# A minibinder for a bacterial AbiEii/AbiGii nucleotidyl transferase

An arginine on one of the target's strands offers a binder both a backbone to pair with and a positive charge to meet. The target is a bacterial nucleotidyl transferase of the AbiEii/AbiGii toxin family, and the binder has 90 residues. All structures and binding outcomes here are computed, not measured.

Target sequence: MDISLNEPICAATEMMLDASHQLRVATIEDIVAEKLRALLQQPIRNRDRRQDLLDLAIVLSSDTELDRERVARFLIRKAAARRVPVSRAAFHDPDVLIRAERDYSALRTTTRHRFAPFVDADALLHAFVATLPIPEH

Starting binder: QKRPTVAIRFEGEGEGISLPELIKLIFETIKDYIKALEAKKKSSAKAYLDIEESFWEKVEKSKDPEVKKAFKKLDKLLDKYTKEGKLIVL

That arginine is target R24. The binder's first strand runs alongside target Q22 to A26, its Y48 and L90 lie against the target's helices, and its third helix reaches target R112. Each step makes several changes to the parent, the best design so far, so no change is tested alone.

## The paired strand and its flanks

Step 1 makes R3->Y, A7->V and D50->H, which probably leave binding about as tight. Y3 hydrogen-bonds to target D63, and V7 keeps its backbone bond to target A26 while adding packing on target A26 and I28. H50 gives up the salt bridge to target K35 but escapes the like charge of target D55. The pose shifts, binder E11 loses its backbone bond, and gains and losses appear to cancel. The parent stays.

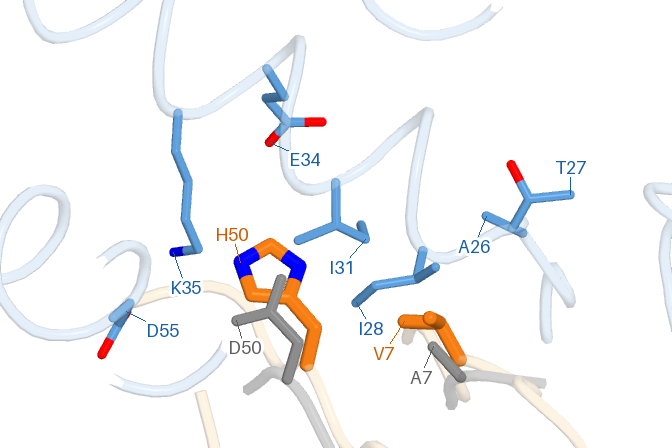
A7->V and D50->H near target A26, I28, I31, K35 and D55, with old side chains gray, new ones orange and target residues blue. Each close-up shows one of several predicted models, with close polar atoms joined by dashes; the text goes by what most predictions agree on, which may be fewer bonds.

The step 2 variant, E11->W, E52->A and L90->M, has far lower predicted affinity. It cannot be placed reliably on the target. In the parent, E11 forms a salt bridge with target R24, which tryptophan cannot do, and L90 rests against target D55, I58 and V59. Either disturbance could matter.

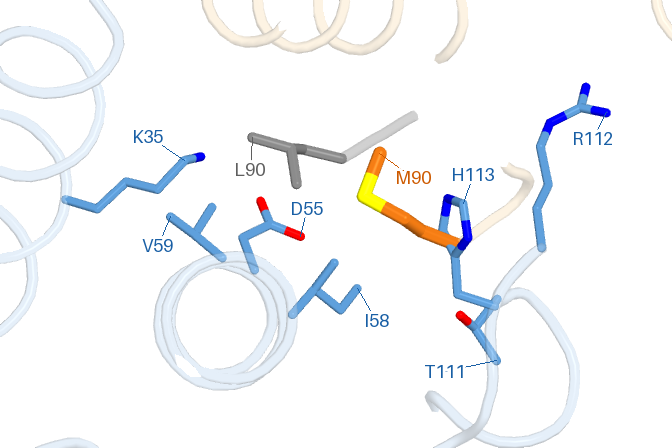
L90->M near target D55, I58 and V59, with the variant laid onto the parent's pose.

For step 3, V6->A, I17->V and K46->V, the prediction is little difference in binding. A6 only grazes target V25, where valine packed, and V17 brushes target L17 and D18. V46 drops the salt bridge to target D63, which therefore looks dispensable. The changes are not kept.

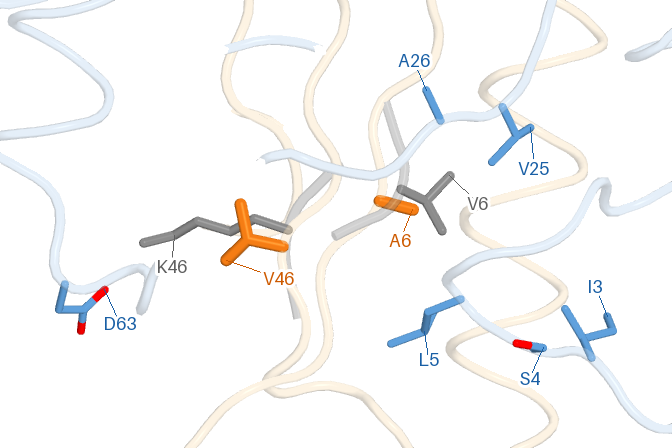
V6->A and K46->V near target V25, A26 and D63.

With I8->L, L22->Q and E60->M in step 4, the parent is expected to be outperformed. L8 trades packing on target L23 for light contact with target R24 and V25, binder Q22 grazes target Q22, and M60 has no lasting contact. The benefit may come from a shifted pose, in which binder F10 reaches target Q22, L90 reaches target K35, and E52 forms a salt bridge with target R49. This variant becomes the parent.

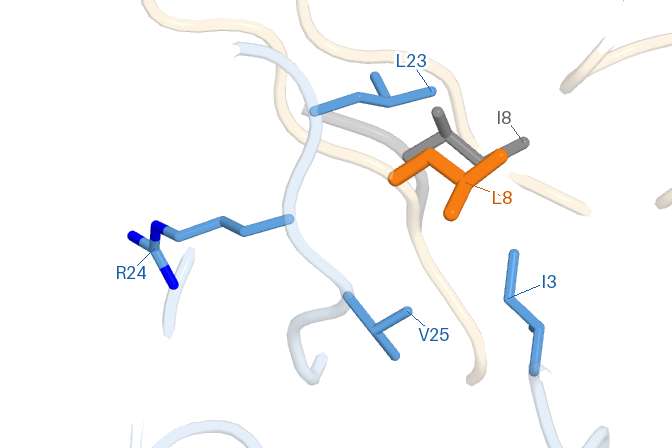
I8->L beside target L23, R24 and V25.

## The helical face and the binder's tail

Step 5, A36->E, K40->E and D50->E, probably loosens binding a great deal. Positions 36 and 40 stay clear of the target. E50 still pairs with target K35 and sits near target D55, but no longer packs on target I31. The pose moves and binder E52 loses its salt bridge. The added negative charge may contribute, though the contacts do not single out a cause.

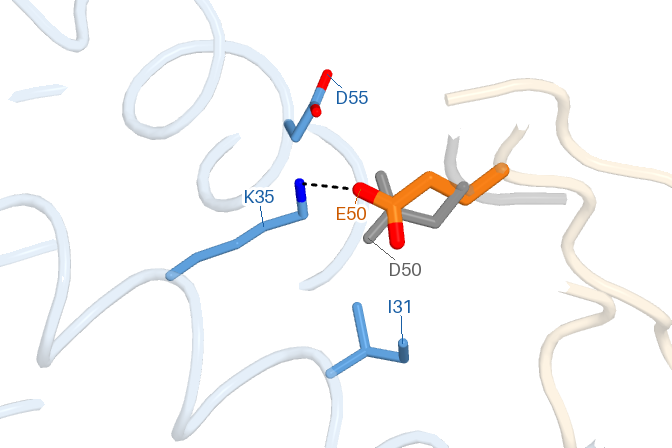
D50->E among target I31, K35 and D55.

In step 6, L37->I, L78->Y and V89->F give much lower predicted affinity. No dependable complex emerges. In the parent, L37 is off the interface, while L78 and V89 both lie against target R112. Two aromatic rings may crowd that loop.

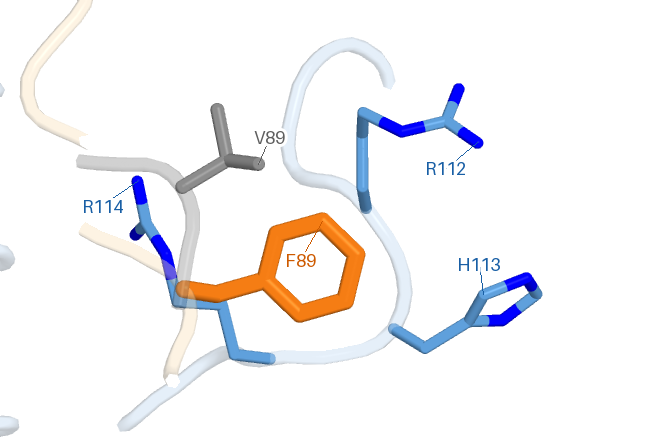
V89->F beside target R112 and H113.

Step 7 brings A36->L, D75->E and L90->F, and on this prediction binding is far weaker. L36 skims target I3 and I9, and E75 loses the salt bridge to target R112. F90 reaches target I28 and I31 but leaves target I58, while binder Y48 lets go of target V59 and S62. The larger ring may be displacing the binder even as it finds new partners.

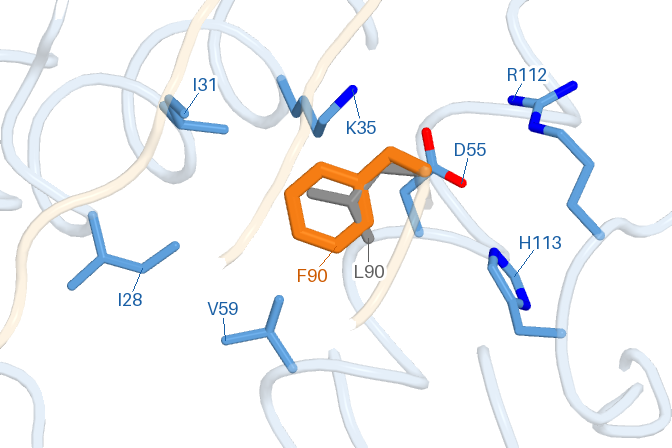
L90->F among target I28, I31, K35, D55 and V59.

## Strand register and side-chain size

If step 8 goes ahead with P4->F, R9->A and F10->T, the parent is expected to remain much the better binder. F4 finds target I9, but T10 loses the ring's packing on target Q22 and L23. A9 bonds to the backbone of target Q22 instead of R24, and binder T5 replaces A7 opposite target A26. The strand has slipped by two residues, perhaps because F10 no longer anchors it.

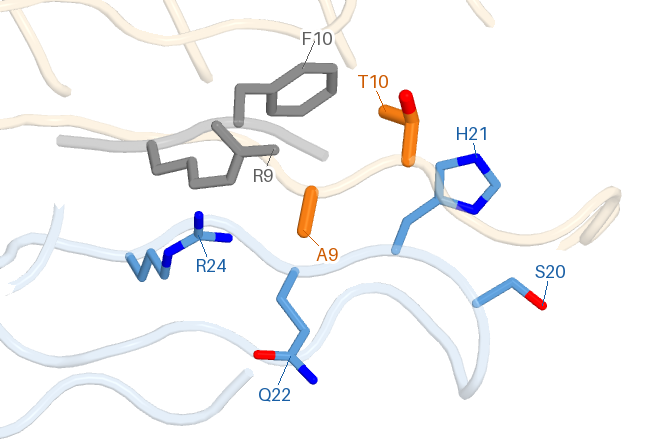
R9->A and F10->T near target Q22 and R24, with the parent laid onto the new pose.

P4->A, I88->Y and L90->F in step 9 probably leave binding far looser. The model finds no trustworthy arrangement. In the parent, P4 has no stable partner and I88 lies on target H113. Phenylalanine at 90 recurs from step 7, adding to the suspicion that this spot suits leucine better.

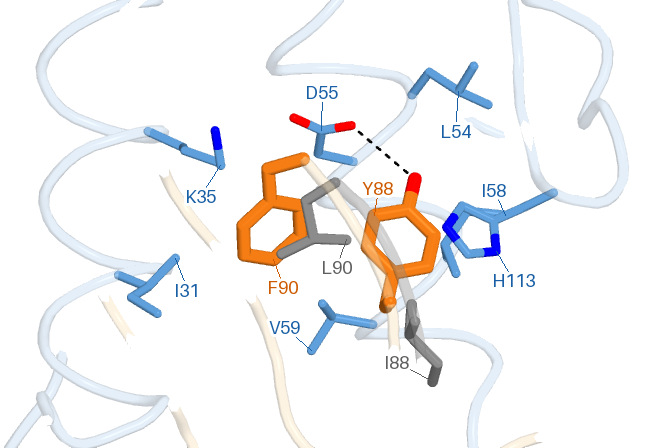
L90->F and I88->Y near target D55, I58, V59 and H113.

The step 10 variant, A7->L, L78->Q and I88->L, has sharply lower computed affinity. Its position on the target is uncertain. The parent's L78 and I88 touch target R112 and H113, and its A7 faces target I31 from within the paired strand. Valine fitted there in step 1, but leucine may reach too far for the backbones to meet.

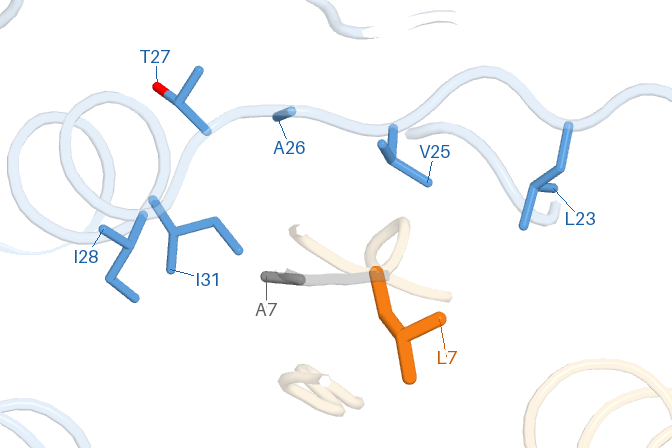
A7->L near target A26, I28 and I31.

Step 11 makes R3->P, V6->L and E15->S, and the prediction is stronger binding. Neither P3 nor S15 holds a contact. L6 extends from target I9 to target V25 and T27 as well, plausibly filling that largely nonpolar patch better. As the pose adjusts, binder I51 gains a backbone hydrogen bond to target Q51 and E53 a salt bridge to target R50, while L78 and D79 release target R112. All three changes carry forward.

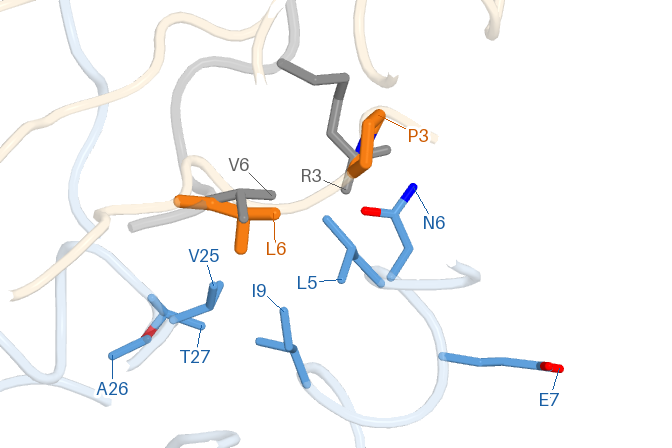
V6->L and R3->P near target I9, V25 and T27.

Against this parent, step 12 with L8->W, E11->A and D50->E is expected to fall far short. W8 packs on target L23, and E50 keeps the same charged neighbours as aspartate. A11 loses both the salt bridge to target R24 and the backbone bond to target Q22. At the strand's other end, binder T5 loses its bond to target I28, suggesting that the pairing frays on both sides.

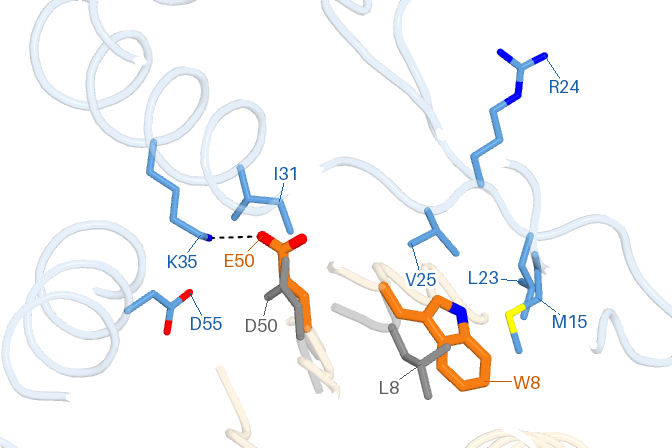
D50->E and L8->W near target L23, R24, K35 and D55.

## The R112 loop and the binder's helices

Step 13, K46->H, M60->W and L78->T, probably makes binding less tight. H46 swaps the salt bridge to target D63 for a hydrogen bond to target T64, and position 78 stays out of contact. W60 loses methionine's packing on target T110, and binder I51 loses its bond to target Q51. Since step 3 did without the salt bridge, these other losses are the likelier cause.

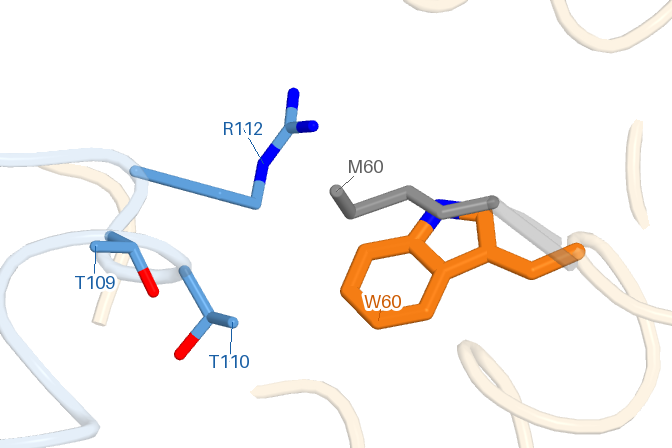
M60->W beside target T109, T110 and R112.

For step 14, R9->W, M60->V and L90->E, predicted affinity is far lower. No reliable pose results. The parent's R9 lies across target R24, I31 and E34, where tryptophan may be too bulky, and valine may be too short to reach target T110. E90 would bring an acid to target D55 and the nonpolar I58 and V59, a poor chemical match.

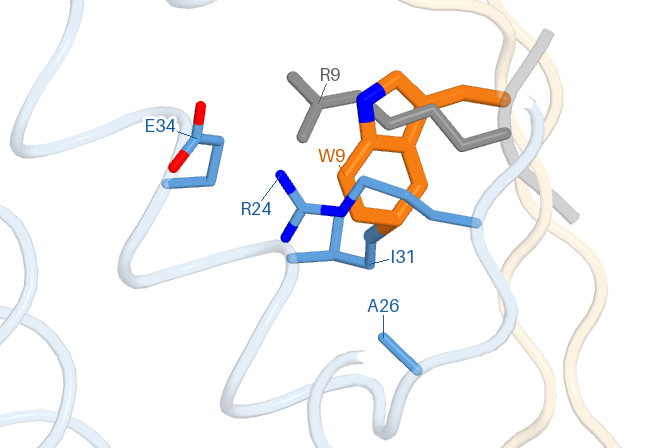
R9->W among target R24, A26, I31 and E34.

On the prediction for step 15, P3->L, F71->L and L78->R weaken binding greatly. L3 touches nothing consistently, and L71 loses a faint contact with target R112. R78 packs on that arginine, putting like charges together. Repulsion is plausible here, although replacing F71 might also disturb the binder's own packing.

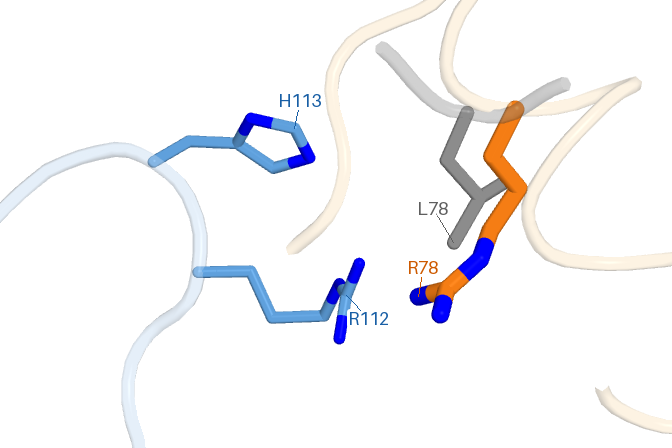
L78->R beside target R112 and H113.

## Along the target strand, Q22 to I28

With A7->F, E11->W and V89->T in step 16, the parent is predicted to bind far better than the variant. The complex has no well-defined geometry. V89 has only light contact to lose, with target I58 and H113. More likely culprits are a ring in the narrow space at position 7 and the removal of the acid facing target R24.

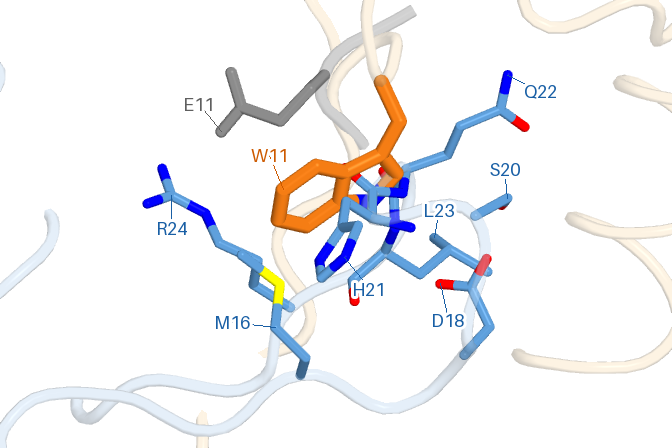
E11->W near target Q22, L23 and R24, with the variant laid onto the parent's pose.

Step 17, L6->I, A7->M and T29->Y, probably leaves binding much looser. Y29 adds target M1 and M15 to its contact with target L23, but I6 retains only target V25. M7 touches target I31 yet loses the backbone bond to target A26, and binder T5 loses its own to target I28. A long side chain at 7 again seems to hold the strands apart.

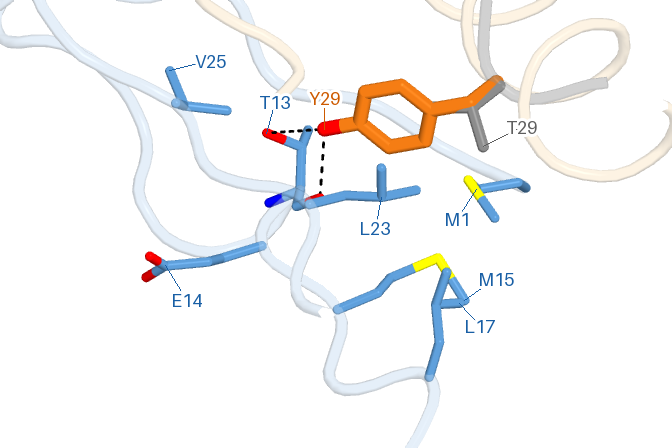
T29->Y near target M1, M15 and L23.

The step 18 variant, T5->S, L37->M and K40->L, has lower modelled affinity. M37 and L40 sit off the interface. S5 merely brushes target T27, whereas threonine bonded to the backbone of target I28 and packed on target I28 and T64. Binder L6 and Y48 also shed contacts, and a new salt bridge from binder K2 to target E29 apparently fails to compensate.

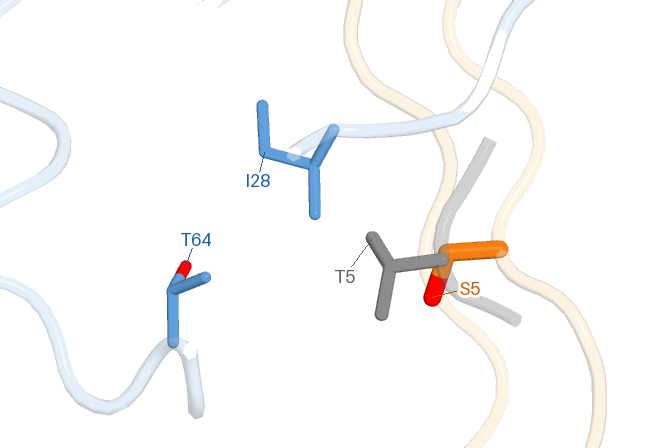
T5->S beside target I28 and T64.

Step 19 makes P4->S, T5->D and R9->V, predicted to strengthen binding. S4 stays on target T27 and adds hydrogen bonds to target E29 and R70. D5 gives up threonine's packing but, unlike S5, keeps the backbone bond to target I28. V9 preserves the bond to target R24 and the packing on target R24 and I31. Valine suits a strand, and removing the positive charge near target R24 and K35 plausibly helps. These changes are kept, although binder Y48 loses target V59 and S62.

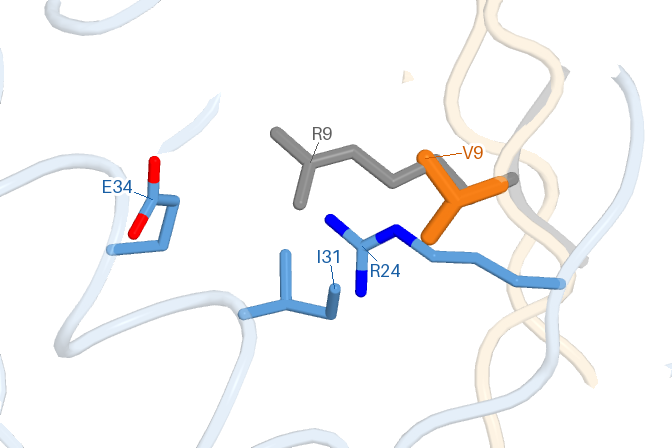
R9->V among target R24, I31 and E34.

## The whole interface

The best design overall combines steps 4, 11 and 19. It is predicted to bind far better than the starting binder, with a confidently modelled interface.

Final binder: QKPSDLALVFEGEGSGISLPEQIKLIFETIKDYIKALEAKKKSSAKAYLDIEESFWEKVMKSKDPEVKKAFKKLDKLLDKYTKEGKLIVL

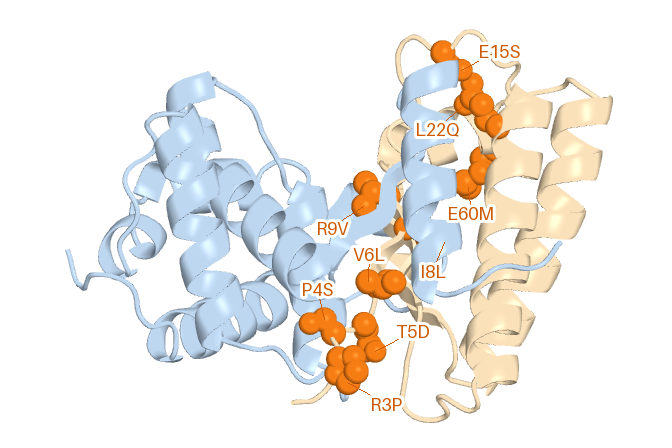
The final complex, with the target pale blue, the binder pale orange and side chains that differ from the start as orange spheres.

The predictions favor a binder strand paired in register, with positions 5, 7, 9 and 11 bonded to the backbones of target I28, A26, R24 and Q22. Along it, they favor a small hydrogen-bonding residue at 4, leucine at 6, alanine at 7 (valine appears tolerated), valine at 9, phenylalanine at 10 and glutamate at 11 to meet target R24.

Beside the strand, the favored design sets Y48 against target I28 and T64, and L90 against target D55, I58 and V59. Its acids D50, E52, E53 and D75 meet target K35, R49, R50 and R112, while W56 and M60 cover the region from target T109 to R112.

The predictions argue against long or aromatic side chains at 7, loss of the acid at 11, glutamate at 50, positive charge facing target R112, and methionine, phenylalanine or glutamate at 90. Each preference is inferred from changes made in groups. Across them, extra side-chain contact does not appear to make up for lost strand pairing.